Side-chain swaps in a minibinder against a Conexibacter PilZ protein

The starting design is a 64-residue minibinder that rests its second and third helices against the type IV pilus assembly protein PilZ from Conexibacter. All structures and binding effects described here are computed, not measured.

Target: MSPLRKRPQRRPGSAAPPPLPEVRQEVDLALPGRERFAARVTQVSDEAIVLVLMLDARDPLQLGEVAEMALEFAGPRGLVRIEGQGRVTAYDVVHLRLEGAVEVVQRRDFVRVRAVRPMALAPIDEEGTIGDWIDTLTVNVSGNGFLAAGPDTLAIGSAVRFRVRVVEGEPPIEGLGRVARASDAGHRGIAIEQLVDDGRRRLVAFIFERERIARRVTRDSEL

Starting design: MNFFDLFSDEEIIEFFRFIFRFLFELRARVRASGSGNDERERLVDRLLDFLYDLKFEWHLERQQ

In silico complex, binder last:
């Protein structure tokens, strides 16, 4: 028996337009020689994005300042990074002209954030029969999985359905997963295999927000 | 939102610059008191978040 030859991945002859953030979306803005700014989008076009910054009094921007900046935000397939030239048009407003350089970051090992959130798991047996929902909690969350606080009856390699409520007041993020590891504490690492609807974007947005909060606290502590 | 219709854009911008500077200084003083994670610090952080949302909605409305 001959295995099929592994083909190199081909890309289409023309690139699709880069994913852009949505109005009201929370984003991160990086300027050279400065710390990153939390920001939120007021306007989006193919040529420019307008942002309102959450400024810290220690890092005021200068009106009229122009710099190469990088915008990062949660996209449908992962974290998106767009570079452009930004102009400060008010104390706290940046107009970012897009320069066309776009990167979608699809990392299997997204940063794990500590988050204790309501979670439910339903085992799926080898015949595909879905068992009863079992309530548990996450211990940490990443873009590719969860560490669940059990149940310790879940065997490595078994399939599960999951529901995770990452934001209070929003519907849970749902999908299919697989138990990838078990710990001595009875925790179960759940690898995400499928997400329902826009679950990928919602999960990445949650992690992005948790990282923003953690970075802000760490910076304040070090100063 | 309707409150901001009583003032010019420049007045509103100056209001936000003043109140954020005040709250950042207040937060710094609360943190220096040695409490770390007390209720006062959480209250100031909530006020900052509320005012950021208010500033954002004002900018969004202006841009139509």
């Amino acid at each position: 028996m001959s295995p099929l030859r592994k083909r190199p991945q081909r890309r289409p002859g023309s690139a699709a337009p880069p994913p852009l953030p949505e109005v009201r979306q929370e984003v991160d803005l990086a300027l050279p020689g400065r710390e990153r700014f939390a920001a939120r989008v007021t306007q989006v076009s193919d040529e420019a994005i307008v942002l309102v910054l959450m400024l810290d009094a220690r890092d005021p921007l200068q009106l009229g300042e122009v710099a190469e900046m990088a915008l990062e935000f949660a996209g449908p397939r992962g974290l998106v990074r767009i570079e452009g030239q930004g102009r400060v048009t008010a104390y706290d407003v940046v107009h970012l002209r897009l320069e066309g350089a776009v990167e979608v970051v699809q990392r299997r090992d997204f940063v794990r954030v500590r988050a204790v959130r309501p979670m439910a798991l339903a085992p799926i047996d080898e015949e595909g029969t879905i068992g009863d929902w079992i309530d548990t909690l996450t211990v940490n969350v990443s873009g590719n999985g969860f560490l669940a606080a059990g149940p310790d009856t879940l065997a490595i390699g078994s399939a599960v359905r999951f529901r995770v409520r990452v934001v209070e007041g929003e519907p849970p993020i749902e999908g299919l997963g697989r138990v990838a590891r078990a710990s001595d504490a009875g925790h179960r690492g759940i690898a995400i295999e499928q997400l329902v609807d826009d679950g990928r974007r919602r999960l990445v947005a949650f992690i992005f927000e948790r990282e923003r909060i953690a970075r802000r606290v760490t910076r304040d502590s070090e100063l | 939102m309707n409150f901001f219709d009583l003032f010019s854009d420049e007045e509103i911008i100056e209001f936000f610059r003043f109140i954020f500077r005040f709250l950042f200084e207040l937060r710094a003083r609360v943190r220096a008191s040695g409490s770390g994670n007390d209720e006062r610090e959480r209250l100031v952080d909530r006020l900052l978040d509320f005012l950021y949302d208010l500033k954002f909605e004002w900018h969004l409305e202006r841009q139509q």

From helix 3, binder Tyr52, Phe56, His59 and Leu60 lie on the target's strands, while Asp53, Lys55 and Glu57 form salt bridges with target Arg40, Asp92 and Arg24, respectively. Helix 2 meets the target's loops. Each step modifies the best design so far, called the parent.

With R17W+E57L, the binder is predicted to bind less avidly. Binder Trp17 keeps the arginine's contact with target Tyr91 and adds Pro60, but binder Leu57 only grazes target Arg24. The lost salt bridge may outweigh the added packing, though neither swap is tested alone.

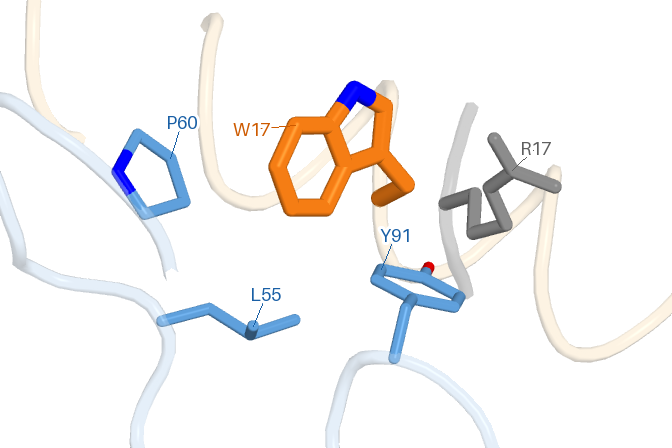
R17W near target Leu55, Pro60 and Tyr91, with the old side chain gray, the new one orange and target residues blue. The close-ups each come from a single predicted structure, whose polar contacts are dashed; the description keeps to bonds found in a majority of the models.

Should Y52V+Q63Y be made, recognition is expected to deteriorate sharply. In the parent, Tyr52 hydrogen-bonds to the target backbone at Arg40 and Val52, and Gln63, just beyond helix 3, bonds to target Thr42. The variant cannot be placed reliably, so blaming the loss of these bonds is only an inference.

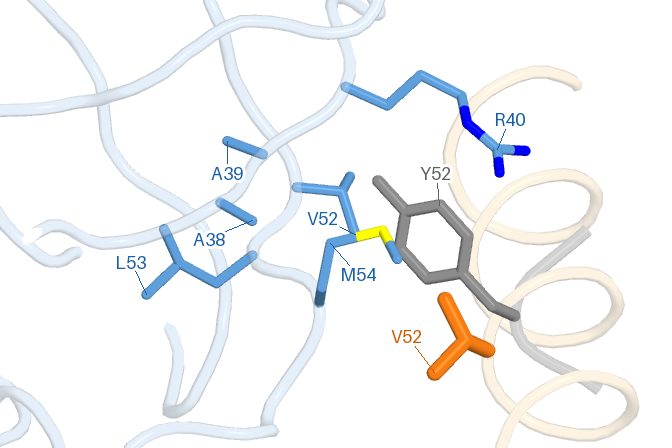
Y52V near target Arg40, Val52 and Met54.

If we introduce E25N+H59R, we see tighter predicted binding, and the variant becomes the parent. Binder Arg59 lies against target Val52 and Val93, as histidine did, and its longer, charged side chain also pairs with target Asp92. Elsewhere, binder Arg21 meets target Ala57, while binder Arg27 nears the like-charged target Arg216. Position 25 makes no lasting contact either way, so the new salt bridge is a plausible but unproven cause.

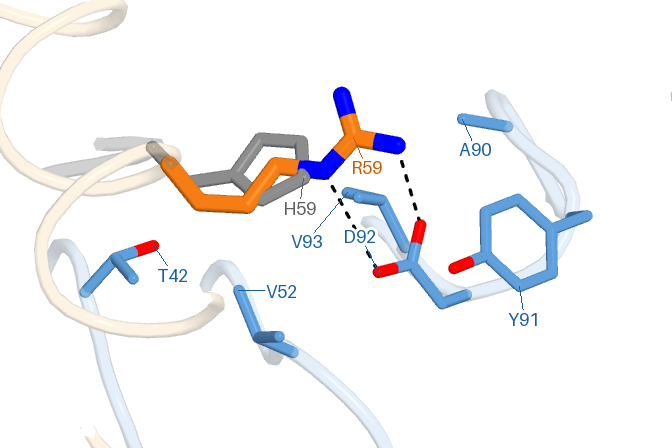
H59R near target Val52, Asp92 and Val93.

What happens to modelled binding with F24Q+R59K is that it falls steeply. Binder Lys59 preserves the arginine's contacts. On helix 2, Gln24 trades aromatic packing against target Leu55 and Asp56 for a hydrogen bond to the Leu55 backbone, and binder Arg21 leaves target Ala57. This loop may need nonpolar cover more than a polar partner.

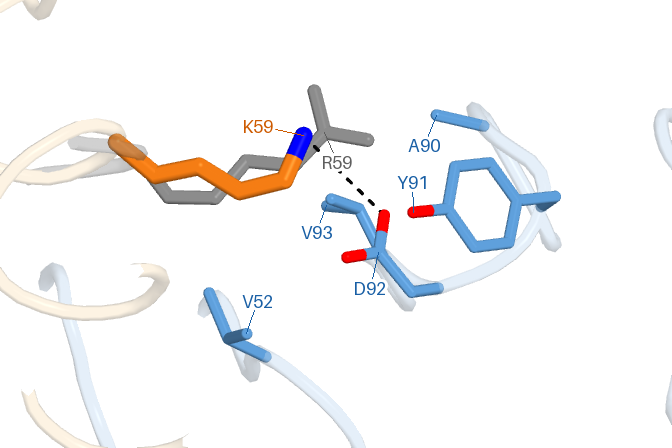
R59K near target Val52, Asp92 and Val93.

With R59E+L60V, the binder is expected to bind much as before, and the parent stays. Binder Glu59 loses target Val93 and faces the like charge of Asp92, while binder Val60 still touches target Thr42. New contacts, from binder Phe24 to target Ala57 and binder Gln63 to target Gln43, may compensate. The salt bridge from position 59 appears dispensable.

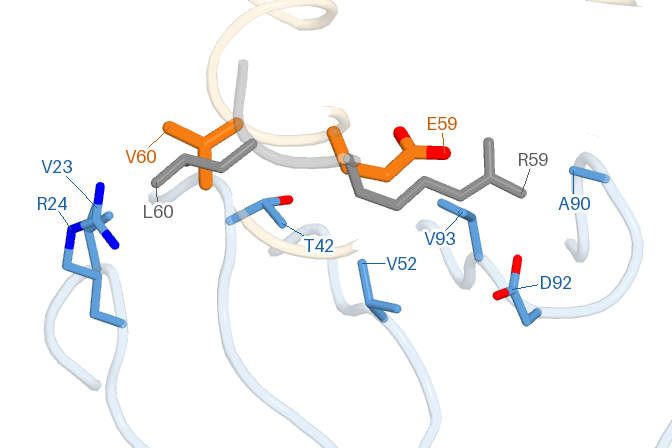
R59E+L60V near target Thr42, Val52 and Asp92.

Should R17M+F56Q be made, predicted recognition deteriorates severely, and no dependable bound arrangement emerges. The parent's Phe56 spreads across target Arg24, Arg40, Val41, Thr42 and Val52, a surface that flexible, polar glutamine probably covers poorly. Replacing binder Arg17, which leans on target Tyr91, may also contribute.

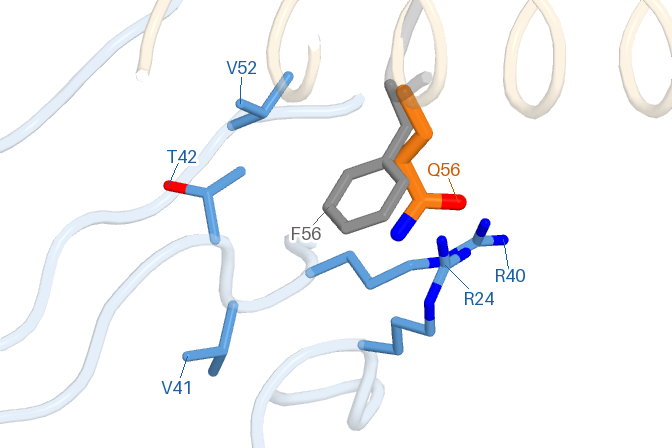
F56Q, overlaid on the parent's pose, near target Arg24, Arg40 and Val52.

If we introduce F56L+Q63L, we see far looser computed binding. Again the binder's placement is uncertain. Leucine keeps position 56 nonpolar but lacks the flat ring, suggesting that hydrophobicity alone is insufficient, although binder Leu63 also gives up the side chain that bonded to target Thr42.

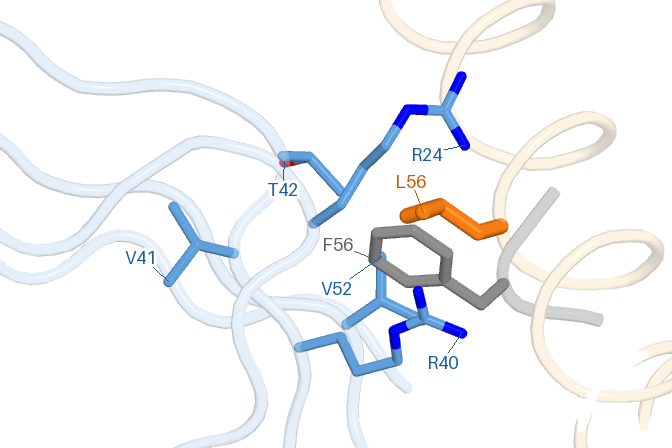
F56L near target Arg40, Val41 and Thr42.

With E57D+Q63A, predicted binding stays about where it was, and the parent is retained. Binder Asp57 maintains the salt bridge to target Arg24 despite its shorter reach. Binder Ala63 exchanges the bond to target Thr42 for packing and a backbone hydrogen bond with Gln43, so glutamine seems unnecessary at position 63.

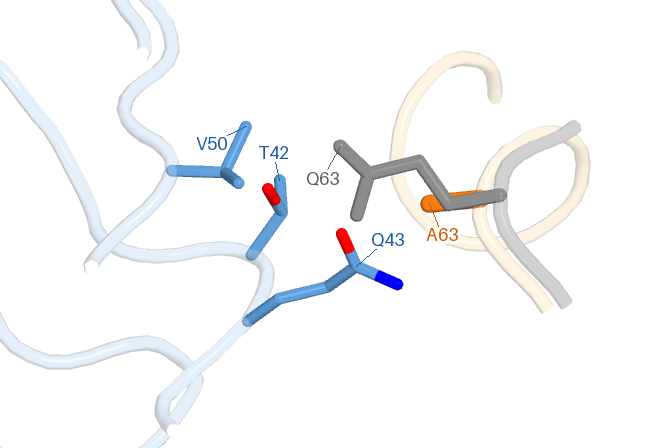
Q63A near target Thr42, Gln43 and Val50.

With R27Y+R59N, the binder is predicted to bind far less avidly. The parent's Arg27 and Arg59 pair with target Asp220 and Asp92, respectively, and the variant, lacking both charges, finds no convincing placement. The earlier tolerance of Glu59 casts suspicion on Tyr27 without isolating it.

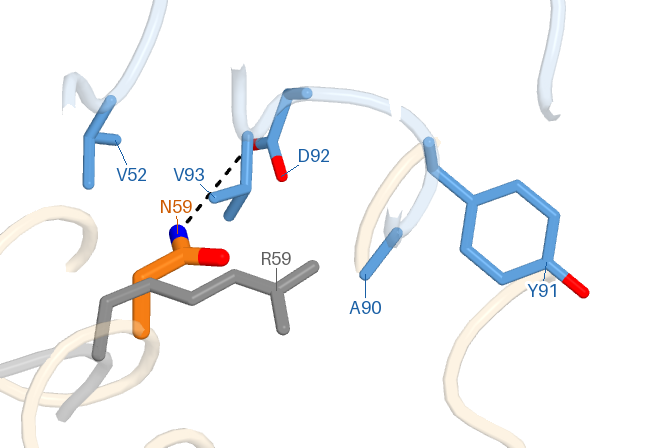
R59N near target Val52, Asp92 and Val93.

Should D45S+K55F be made, recognition is expected to worsen greatly. The parent's Asp45 only brushes target Arg216, whereas its Lys55 pairs with target Asp92 and hydrogen-bonds to the Leu53 backbone. Phenylalanine's side chain can do neither, a likely explanation, though the variant's own contacts cannot be assigned.

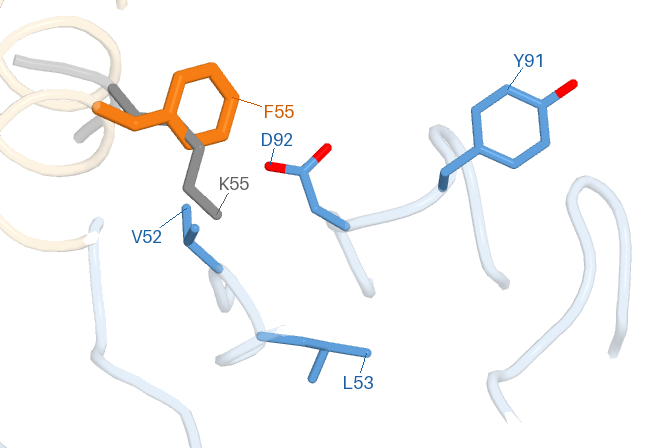
K55F near target Leu53, Tyr91 and Asp92.

If we introduce R21M+D53Y, the prediction is looser binding. Binder Met21 scarcely reaches target Ala57, where the arginine rested, and binder Tyr53 gives up the salt bridge to target Arg40 without finding another partner. Either loss could matter.

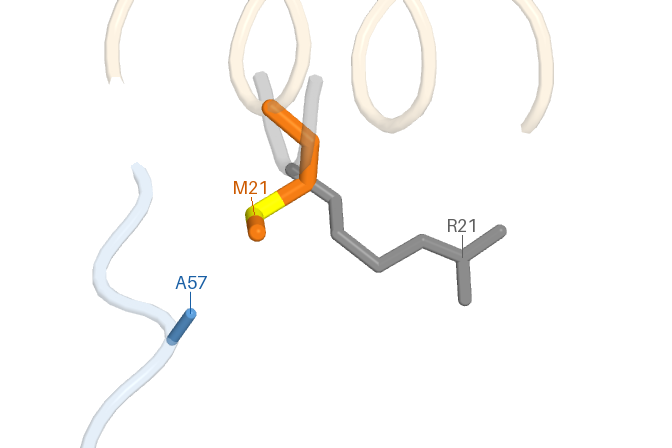
R21M near target Ala57.

What happens to computed binding with A28D+Y52N is that it goes up, making this variant the parent. Binder Asp28 loses the alanine's contact with target Leu223. The compact binder Asn52 stays against target Met54 but bonds to the backbone of Leu55 instead of Arg40 and Val52. Helix 2 gains contacts along that same loop: binder Phe20 with target Leu55, Phe24 with target Ala57, and Arg27 with the target's Asp56 backbone, although Arg21 loses its contact. This fuller engagement may explain the gain, which belongs to the two swaps jointly.

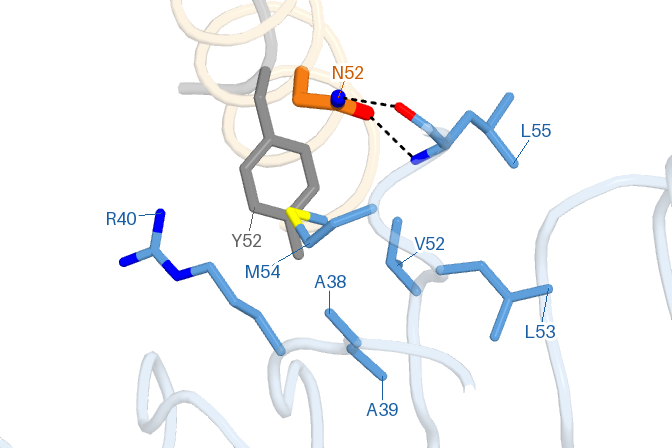
Y52N near target Arg40, Val52, Met54 and Leu55.

With I13V+F56Y, the binder is modelled to bind about as before, and neither swap is kept. Binder Val13 still touches target Tyr91. Binder Tyr56 retains the ring's packing and adds hydrogen bonds to the target backbone at Arg24 and Val41, but binder Asp53 loses its salt bridge to target Arg40, perhaps cancelling the benefit.

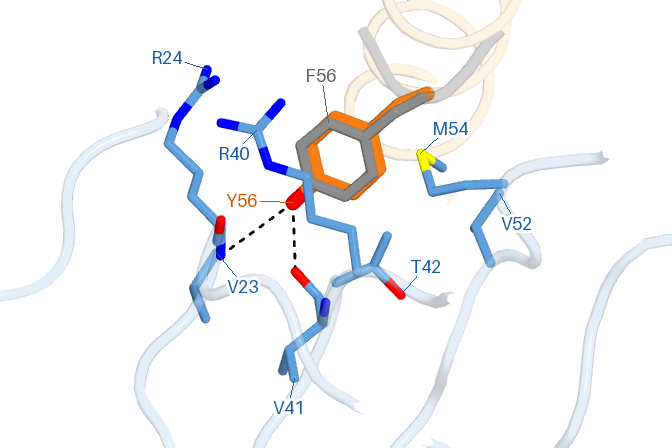
F56Y near target Arg24, Arg40 and Val41.

Should K55E+F56Y be made, predicted recognition deteriorates drastically, leaving no trustworthy bound structure. Because Tyr56 was just tolerated, the charge reversal is the probable cause. Binder Glu55 would repel target Asp92, and its side chain could not donate a hydrogen bond to the target's Leu53 backbone.

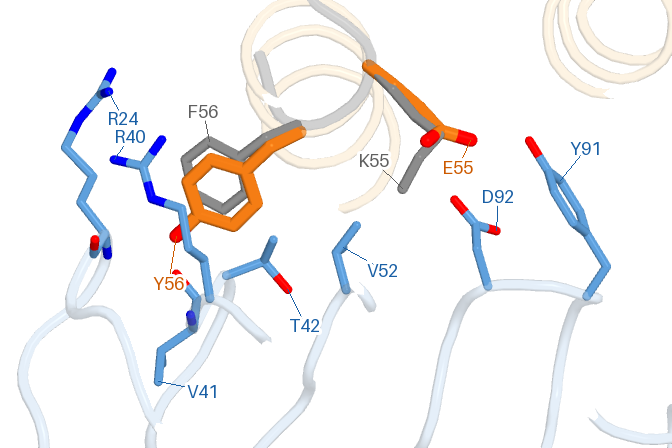
K55E+F56Y, overlaid on the parent's pose, near target Arg40, Val52 and Asp92.

If we introduce F20I+N52Y, we see looser predicted binding. The restored binder Tyr52 makes the same contacts as asparagine, but Ile20 only skims target Leu55 and Ala57. Binder Phe24 loses both of those residues, and Arg27 its bond to target Asp56. A new contact from binder Arg21 to target Arg58 apparently fails to make up for the poorer fit along the loop.

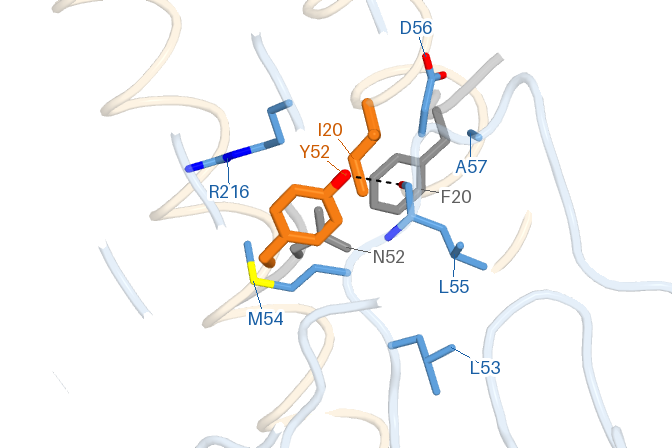
F20I+N52Y near target Met54, Leu55, Asp56 and Ala57.

The best design overall carries E25N+A28D+Y52N+H59R. It is predicted to bind far better than the start, with a confidently modelled interface.

Final design: MNFFDLFSDEEIIEFFRFIFRFLFNLRDRVRASGSGNDERERLVDRLLDFLNDLKFEWRLERQQ

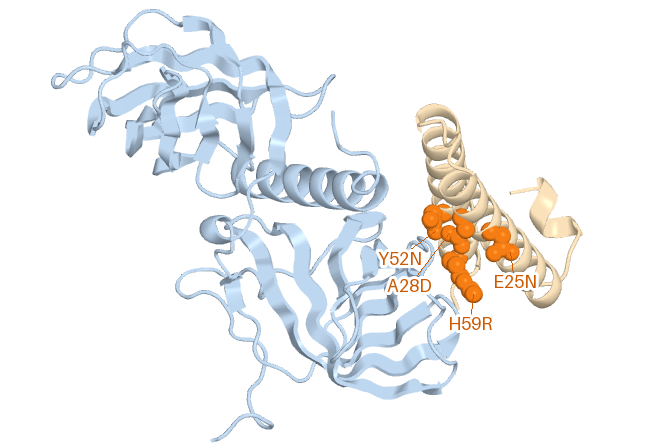
The final complex, with the target pale blue, the binder pale orange and side chains that differ from the start as orange spheres.

The predictions favor a binder that engages both the target's strands and its Met54 to Ala57 loop. On helix 3, they favor phenylalanine or tyrosine at 56, lysine at 55 for target Asp92 and the Leu53 backbone, and acidic residues at 53 and 57 for target Arg40 and Arg24. Along the loop, they favor binder Phe20 and Phe24 for packing, with Arg27 and Asn52 bonding to the target backbone. Binder Asp45 and Asp49 add salt bridges to the target's Arg212 and Arg216 patch in the final model. Arginine suits binder position 59 without being essential, and positions 13, 60 and 63 accept smaller side chains. Although the paired swaps leave individual effects inferred, the predictions argue against removing the rings at 20, 24 or 56, neutralizing or reversing Lys55, or putting bulky uncharged residues at 27, 53 or 57.